# Fitting an antibody to a bacterial PDZ domain

How does an antibody grip a surface that mixes grease with charge? This site, on a PDZ domain-containing protein from Alphaproteobacteria, sets leucines and methionines among arginines, spread over helices, strands and loops. A binder has to cover the nonpolar side chains while leaving the charged ones with partners or water.

The target sequence: MAPPGGAPAPVSAAAPAAAAPTGPVVDPKRLMAQASLRPRMDGLRIKGFTLAARGDGAALRAAGLQSGDVILAVNGAELNSLQGLSQLSGELSGSSAAEIRFERNGQVQTTTIRTGP

The starting antibody Fv: VH: EVQLVESGGGLVQPGGSLRLSCAASGFTVSNYAMTWVRQAPGKGLEWIGYIDTDDGSTYYASWAKSRSTISRDTSKNTVYLQMGSLRAEDMAVYYCARFFPFDEYLIYAWGQGTTVTVSS VL: AIRMTQSPSSFSASTGDRVTITCQASESIRIYLSWYQQKPGKAPKLLIYYTSLLQSGVPSRFSGSGSGTDFTLTISSLQPEDFATYYCAQGDSSSSDPVVFGGGTKVEIK

Predicted starting complex, target first:
Amino acid sequence: MAPPGGAPAPVSAAAPAAAAPTGPVVDPKRLMAQASLRPRMDGLRIKGFTLAARGDGAALRAAGLQSGDVILAVNGAELNSLQGLSQLSGELSGSSAAEIRFERNGQVQTTTIRTGP
Amino acid sequence: EVQLVESGGGLVQPGGSLRLSCAASGFTVSNYAMTWVRQAPGKGLEWIGYIDTDDGSTYYASWAKSRSTISRDTSKNTVYLQMGSLRAEDMAVYYCARFFPFDEYLIYAWGQGTTVTVSS
Amino acid sequence: AIRMTQSPSSFSASTGDRVTITCQASESIRIYLSWYQQKPGKAPKLLIYYTSLLQSGVPSRFSGSGSGTDFTLTISSLQPEDFATYYCAQGDSSSSDPVVFGGGTKVEIK
Repeated sequence: MAPPGGAPAPVSAAAPAAAAPTGPVVDPKRLMAQASLRPRMDGLRIKGFTLAARGDGAALRAAGLQSGDVILAVNGAELNSLQGLSQLSGELSGSSAAEIRFERNGQVQTTTIRTGP
Repeated sequence: EVQLVESGGGLVQPGGSLRLSCAASGFTVSNYAMTWVRQAPGKGLEWIGYIDTDDGSTYYASWAKSRSTISRDTSKNTVYLQMGSLRAEDMAVYYCARFFPFDEYLIYAWGQGTTVTVSS
Repeated sequence: AIRMTQSPSSFSASTGDRVTITCQASESIRIYLSWYQQKPGKAPKLLIYYTSLLQSGVPSRFSGSGSGTDFTLTISSLQPEDFATYYCAQGDSSSSDPVVFGGGTKVEIK
């Protein structure tokens, strides 16, 4: 049962046009330092990267992420190779916000990480 | 364009020490794990150690731990390797390298190396 | 610490040959095995990661397989630019040394 006048489907909400992120600004350098990513394999293909927190994990928690999350995409670009890790790094460093699609407990979710004003 | 330029190689005496520099461009050294690898003439690659992101924790191969120090100066975007008590078997090309983001074992980029010669 | 054993240490081959190089870890490294190619006077470059995945720009004649302790690199039809030394490396950080290279395999022209 969809709510009346409800928001479009999560995909159609287009992350950049979503309401300005209201969460805390997360330092992208600290966020990158606090994350270790290892591939989740489906046969010979990478289907996302499993996140492990490093250090105190505060930047990850502020971003709404935790150890065990499987990072699937950044700003709509699928993370299915080592090049995807470079793209994730670039999007976190080069934008004031980045939309992360991830899996937690078998459920696909999204969060928008605010990295600047 | 990631670039790594090693320097500080040259001739050293047995028992002496080396201090190598690795100047990085195209990225900030504190955002990535950085590593040193060496290669003796006609021999294979030998990992020395790495310096981790942000807090700069260091990790060394067991053989290198007692006489090696990896450090960095973020204001110069430079990583260093110091090694003491040098012997003939330390004669090698020394490479600086950067790991992939979020990773501490897959090497994304290598420098061209700097050569250390240990005289008799 | 994990020991990595490559074989053979060297061999001669002709253009067009199928080449197989093996790498054995002293204990399981799961899938965290990579292959690097090094040409004389040059730094190594990454060919294969996570045992079997090709790095961008690497020709499809290269393939990797294995798991646990036993791994292979295969070149299906050797080309002139493939004469080089190949190194495996483990990256399973659960052990004492997070990066350990194999001894190398030199592929020489016959």

Every structure and outcome here is a model's prediction, and none is an experimental measurement. Heavy- and light-chain residues carry the prefixes H: and L:, target residues carry none, and numbering is sequential along each chain. Each mutant is built on the running best, initially the starting design, and compared with it.

## 1. What happens when CDR-H2 and CDR-H3 change together?

The substitutions are H:aspartate 54 to glutamate, H:proline 101 to threonine, H:phenylalanine 102 to tyrosine and H:tyrosine 105 to glutamine. H:Asp54 pairs with Arg30, H:Pro101 touches Ser89, and H:Tyr105 lies against Arg38. H:Phe102 nestles among Met32, Ala35, Leu37, Leu85, Leu88 and Ser89, with a backbone hydrogen bond to Leu37.

The mutant is predicted to bind far more weakly and is dropped. H:Glu54 keeps the salt bridge and adds a hydrogen bond to Gln34, while H:Gln105 hydrogen-bonds to Arg38. However, H:Thr101 has no stable contact, and H:Tyr102 loses Ala35, Leu88 and Ser89. Lost packing may outweigh the polar gains, though no single substitution can be blamed from this mutant alone.

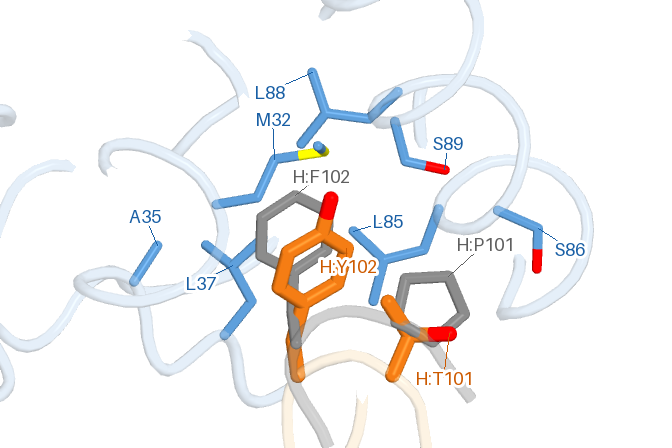
H:Phe102 to tyrosine and H:Pro101 to threonine near Met32, Leu37 and Ser89, with old side chains gray, new ones orange and target residues blue. These views use one predicted model apiece and draw its polar contacts as dashes; the discussion ignores those that don't recur across predictions.

## 2. What does reversing a charge in CDR-H2 do?

H:aspartate 52 to arginine replaces a residue that forms a salt bridge with Arg54.

The substitution is predicted to be beneficial and joins the running best. H:Arg52 hydrogen-bonds to the backbone of Ala33, which its length may bring within reach. It also sits near the like-charged Arg54, so the contacts explain the gain only partly.

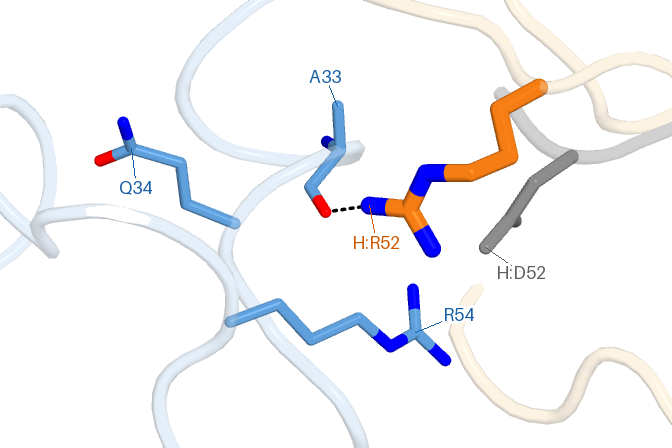
H:Asp52 to arginine, with Ala33, Gln34 and Arg54.

## 3. How does an amide fare next door?

H:threonine 53 to asparagine alters a residue that only grazes Lys29, Met32 and Ala33.

This is predicted to be neutral, so threonine stays. H:Asn53 rests against Ala33, apparently exchanging one modest contact for another.

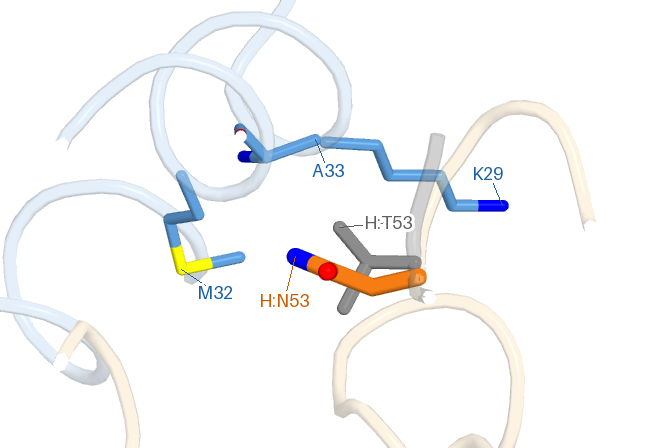
H:Thr53 to asparagine, with Lys29, Met32 and Ala33.

## 4. What does a hydroxyl on H:Phe102 do alone?

H:phenylalanine 102 to tyrosine is now the only substitution. The original ring occupies the pocket lined by Met32, Leu37, Leu85 and Leu88.

The mutant underperforms badly in silico and is discarded. Tyrosine keeps the backbone bond to Leu37 but again loses Ala35, Leu88 and Ser89, and H:Tyr32 loses its hydrogen bond to Ser89. The pocket probably lacks room or a polar partner for the hydroxyl.

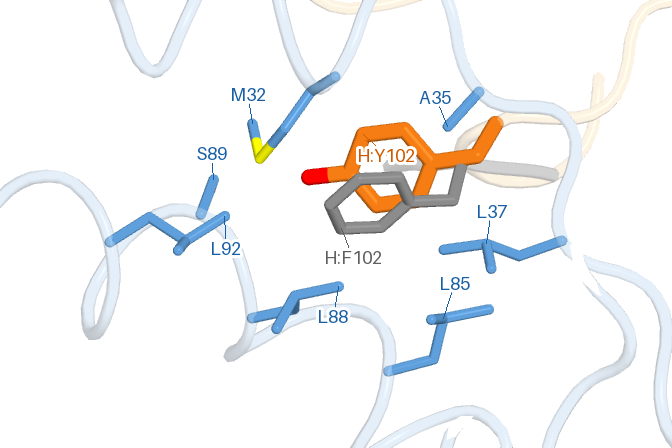
H:Phe102 to tyrosine, with Met32, Leu37, Leu85 and Leu88.

## 5. Acid or aromatic beside Arg38?

L:aspartate 92 to tyrosine changes a CDR-L3 residue that just brushes Arg38.

The mutant is predicted to bind more tightly and becomes the running best. L:Tyr92 is in equally faint contact with Arg38, so the contacts do not explain the improvement.

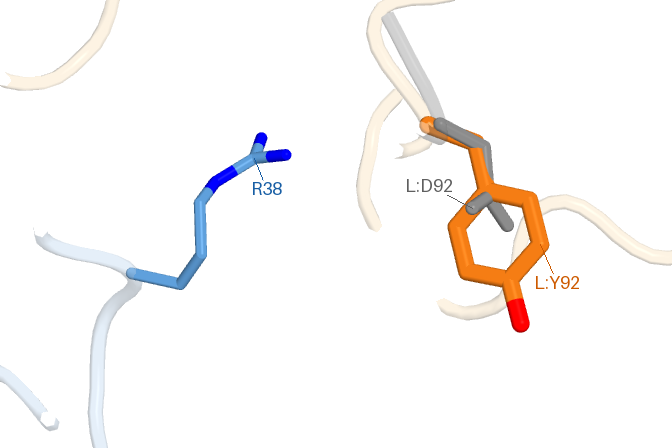
L:Asp92 to tyrosine, with Arg38.

## 6. What does a larger ring do at Leu82?

H:phenylalanine 100 to tryptophan enlarges a CDR-H3 side chain lying against Leu82.

The change is predicted to be harmless but no better, and is not kept. H:Trp100 touches Gln83 as well as Leu82, suggesting room for bulk without much reward.

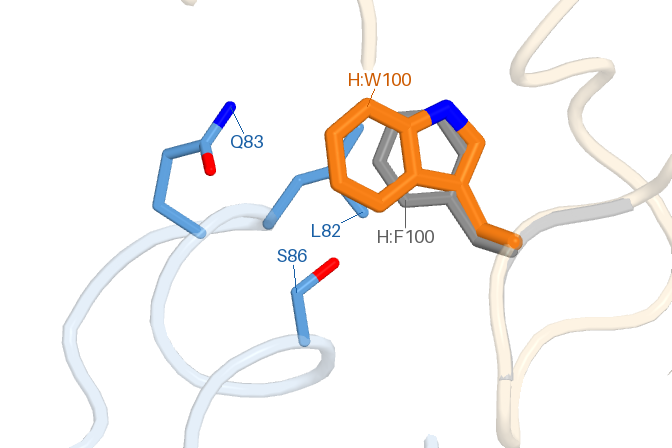
H:Phe100 to tryptophan, with Leu82, Gln83 and Ser86.

## 7. How does a branched side chain suit the pocket?

H:phenylalanine 102 to isoleucine replaces the ring that contacts Met32, Ala35, Leu37, Leu88 and Ser89.

It is computed to be strongly unfavorable, and phenylalanine stays. The mutant has no reliable modelled placement on the target. Isoleucine is nonpolar but shorter and branched near the backbone, so the pocket likely selects for shape too.

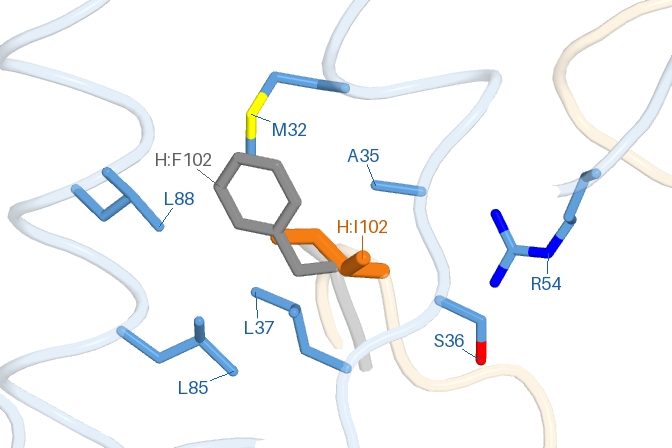
H:Phe102 to isoleucine, with Met32, Leu37, Leu85 and Leu88.

## 8. What if several nonpolar contacts turn polar?

This mutant combines H:phenylalanine 100 to tyrosine, H:proline 101 to asparagine, H:phenylalanine 102 to threonine and L:isoleucine 31 to glutamate. The old residues touch, respectively, Leu82, the helix from Leu85 to Ser89, the pocket and Met41.

The combination is predicted to be highly deleterious and is set aside. No dependable complex emerges. Losing the pocket ring is a plausible cause, but the other substitutions may contribute.

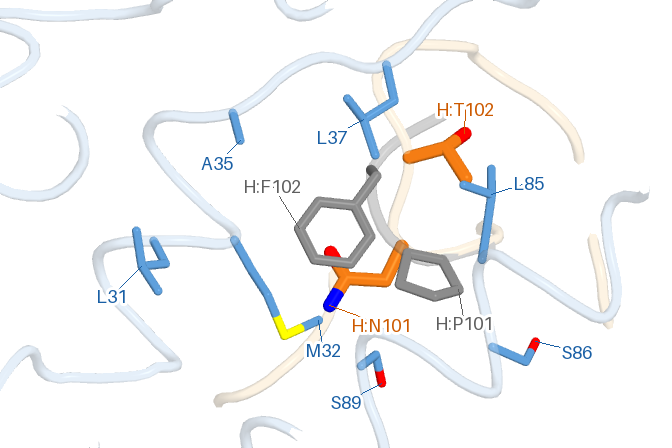
H:Phe102 to threonine and H:Pro101 to asparagine, overlaid on the running best's pose, with Met32, Leu37, Leu85 and Ser89.

## 9. What does removing a hydroxyl from CDR-L2 do?

L:tyrosine 50 to phenylalanine trims a residue that sits against Pro39, Ile46 and Phe49.

Predicted binding is much weaker, so tyrosine remains. L:Phe50 retains only Pro39. Elsewhere, L:Tyr32 loses Pro39 and H:Asp103 loses its salt bridge to Arg38. The hydroxyl has no evident hydrogen bond to the target, but may help position the ring and its neighbors.

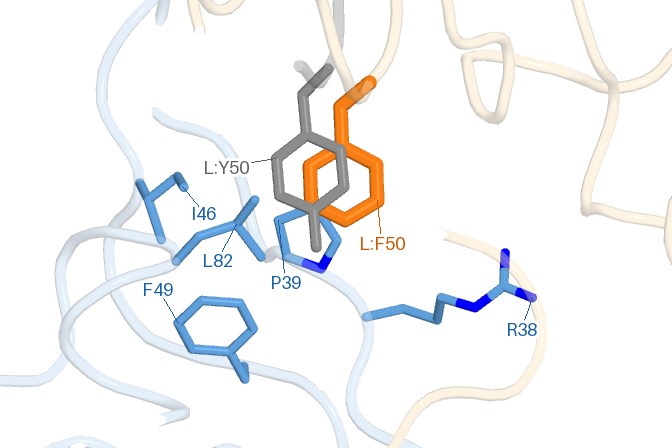
L:Tyr50 to phenylalanine, with Pro39, Ile46 and Phe49.

## 10. Leucine or its isomer?

H:leucine 106 to isoleucine shifts the branch point of a side chain touching Leu82.

The predicted effect is neutral, and the running best stands. H:Ile106 keeps the contact, which seems to accept either shape.

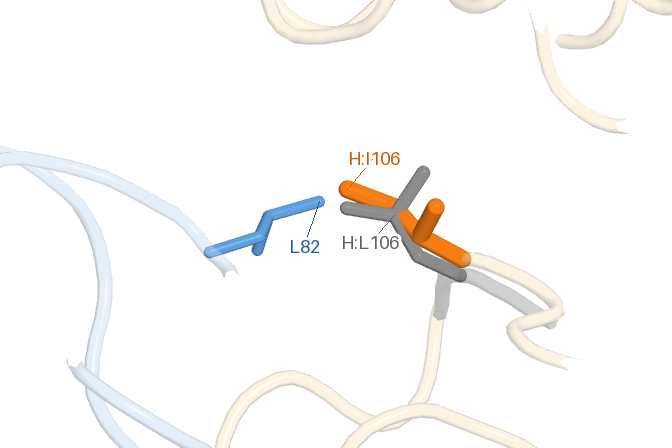
H:Leu106 to isoleucine, with Leu82.

## 11. What does a new charge in CDR-L3 do?

L:serine 94 to aspartate changes a residue with no lasting target contact.

The mutant performs about equally in silico and is not adopted. L:Asp94 also finds no partner, and probably faces water.

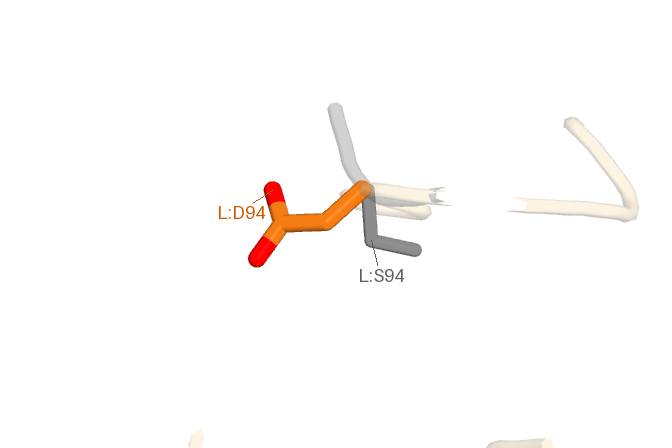
L:Ser94 to aspartate, with no target residue near enough to draw.

## 12. What happens when both CDR3 loops change?

The substitutions are H:phenylalanine 100 to tyrosine, H:phenylalanine 102 to threonine, H:tyrosine 108 to aspartate and L:serine 95 to proline. The phenylalanines contact Leu82 and the pocket, H:Tyr108 skims Ser86, and L:Ser95 has no regular partner.

The set is predicted to be very harmful and is dropped. Its position on the target is uncertain. It shares both phenylalanine replacements with mutant 8, and an underfilled pocket is again a likely but unisolated cause.

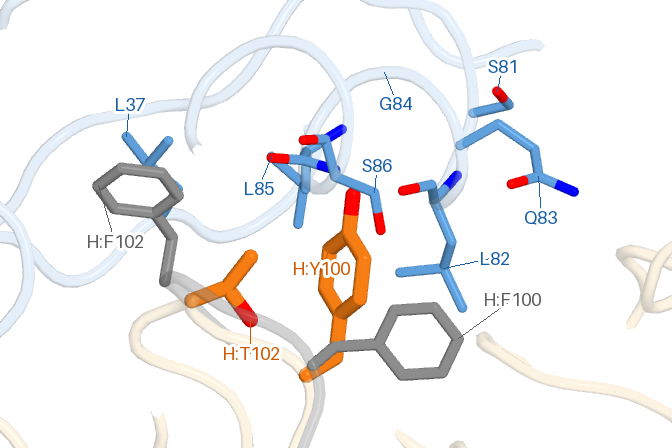
H:Phe102 to threonine and H:Phe100 to tyrosine, overlaid on the running best's pose, with Leu37, Leu82 and Leu85.

## 13. What if two acids go and the Leu82 contacts change?

Here H:aspartate 55 to glycine and H:glutamate 104 to proline accompany H:phenylalanine 100 to tryptophan and H:leucine 106 to isoleucine. H:Asp55 has no stable contact, H:Glu104 pairs with Arg54, and the other two touch Leu82.

This mutant outperforms the running best in silico, and all four substitutions carry forward. H:Trp100 spans Leu82, Gln83 and Ser86, H:Ile106 keeps Leu82, H:Pro104 grazes Leu82 and Leu85, and H:Gly55 stays clear of the target. H:Asp103 switches its salt bridge from Arg38 to Arg54 and meets Ser36. Arg38 loses H:Tyr105 but gains a hydrogen bond from L:Ser93.

Proline may stiffen the loop in a useful shape. Still, neither it nor glycine is tested alone, and the two individually neutral substitutions could matter in combination.

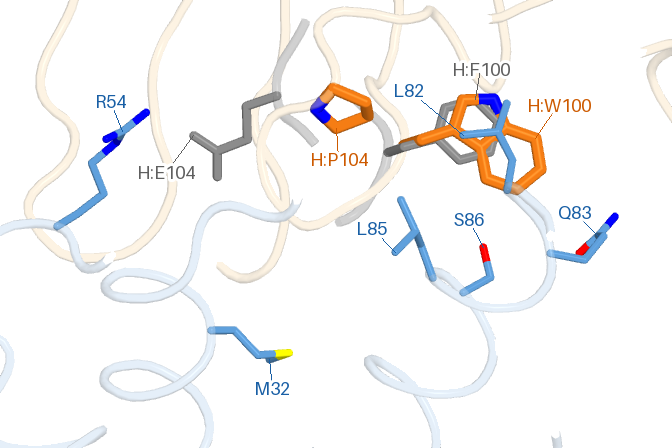
H:Phe100 to tryptophan and H:Glu104 to proline, with Arg54, Leu82, Gln83 and Leu85.

## 14. How do substitutions across both chains fare?

The mutant carries H:arginine 52 to valine, H:phenylalanine 102 to glutamine, L:tyrosine 49 to histidine and L:serine 52 to asparagine. H:Arg52 bonds to the Ala33 backbone, H:Phe102 fills the pocket, and L:Ser52 brushes Leu44. The framework residue L:Tyr49 rests on Leu82 and hydrogen-bonds to its backbone.

The result is computed to be very unfavorable, and none is kept. The model cannot place this mutant with confidence. A polar amide should suit the greasy pocket poorly, though the other changes may share the blame.

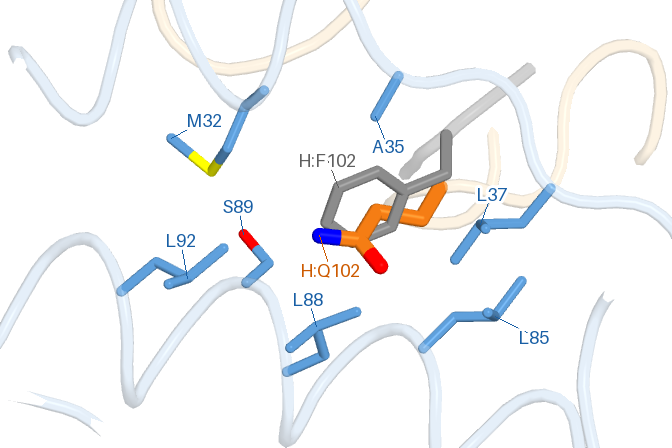
H:Phe102 to glutamine, overlaid on the running best's pose, with Met32, Leu37, Leu85 and Leu88.

## 15. How does isoleucine fare in the altered loop?

H:phenylalanine 102 to isoleucine returns, now with H:Trp100 and H:Pro104 nearby. The ring still lies among Met32, Leu37, Leu85 and Leu88.

The mutant is predicted to bind far more weakly and is discarded. Again no trustworthy complex appears, suggesting that the altered loop depends on the ring as before.

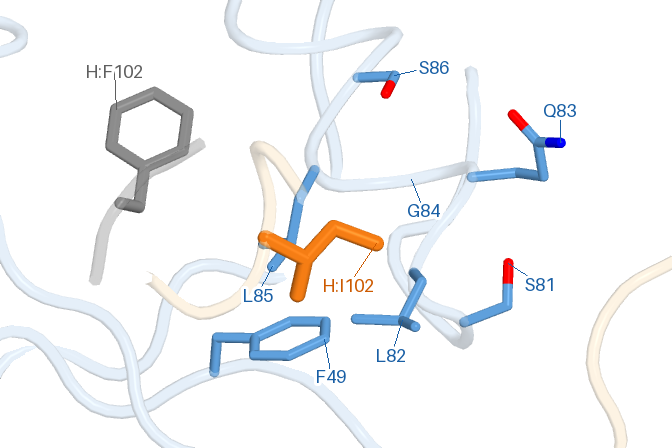
H:Phe102 to isoleucine, overlaid on the running best's pose, with Phe49, Leu82 and Leu85.

## What does this target want from a binder?

The best design is mutant 13, which has a confidently modelled interface and is predicted to bind far more tightly than the start. It carries H:Arg52, H:Gly55, H:Trp100, H:Pro104, H:Ile106 and L:Tyr92.

Its sequence: VH: EVQLVESGGGLVQPGGSLRLSCAASGFTVSNYAMTWVRQAPGKGLEWIGYIRTDGGSTYYASWAKSRSTISRDTSKNTVYLQMGSLRAEDMAVYYCARFWPFDPYIIYAWGQGTTVTVSS VL: AIRMTQSPSSFSASTGDRVTITCQASESIRIYLSWYQQKPGKAPKLLIYYTSLLQSGVPSRFSGSGSGTDFTLTISSLQPEDFATYYCAQGYSSSSDPVVFGGGTKVEIK

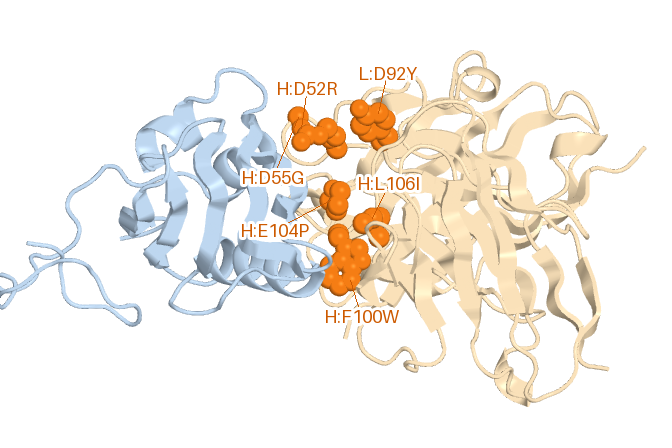
The final complex, with the target pale blue, the binder pale orange and side chains that differ from the start as orange spheres.

The predictions favor two aromatic anchors: H:Phe102 in the pocket of Met32, Leu37, Leu85 and Leu88, its backbone bonded to Leu37, and L:Tyr50 against Pro39 and Ile46. The Leu82 patch is more forgiving, accepting phenylalanine or tryptophan at H:100 and leucine or isoleucine at H:106, with L:Tyr49 alongside.

Around this core, the favored design has H:Arg52 reaching the Ala33 backbone, H:Asp103 paired with Arg54 and L:Ser93 bonded to Arg38. It also prefers tyrosine at L:92, for unclear reasons. Individual salt bridges appear negotiable, since both original acidic partners of Arg54 are replaced in mutants that improve in silico.

Above all, the predictions argue against a polar or branched side chain at H:102, adding a hydroxyl to that ring, or removing the hydroxyl from L:Tyr50.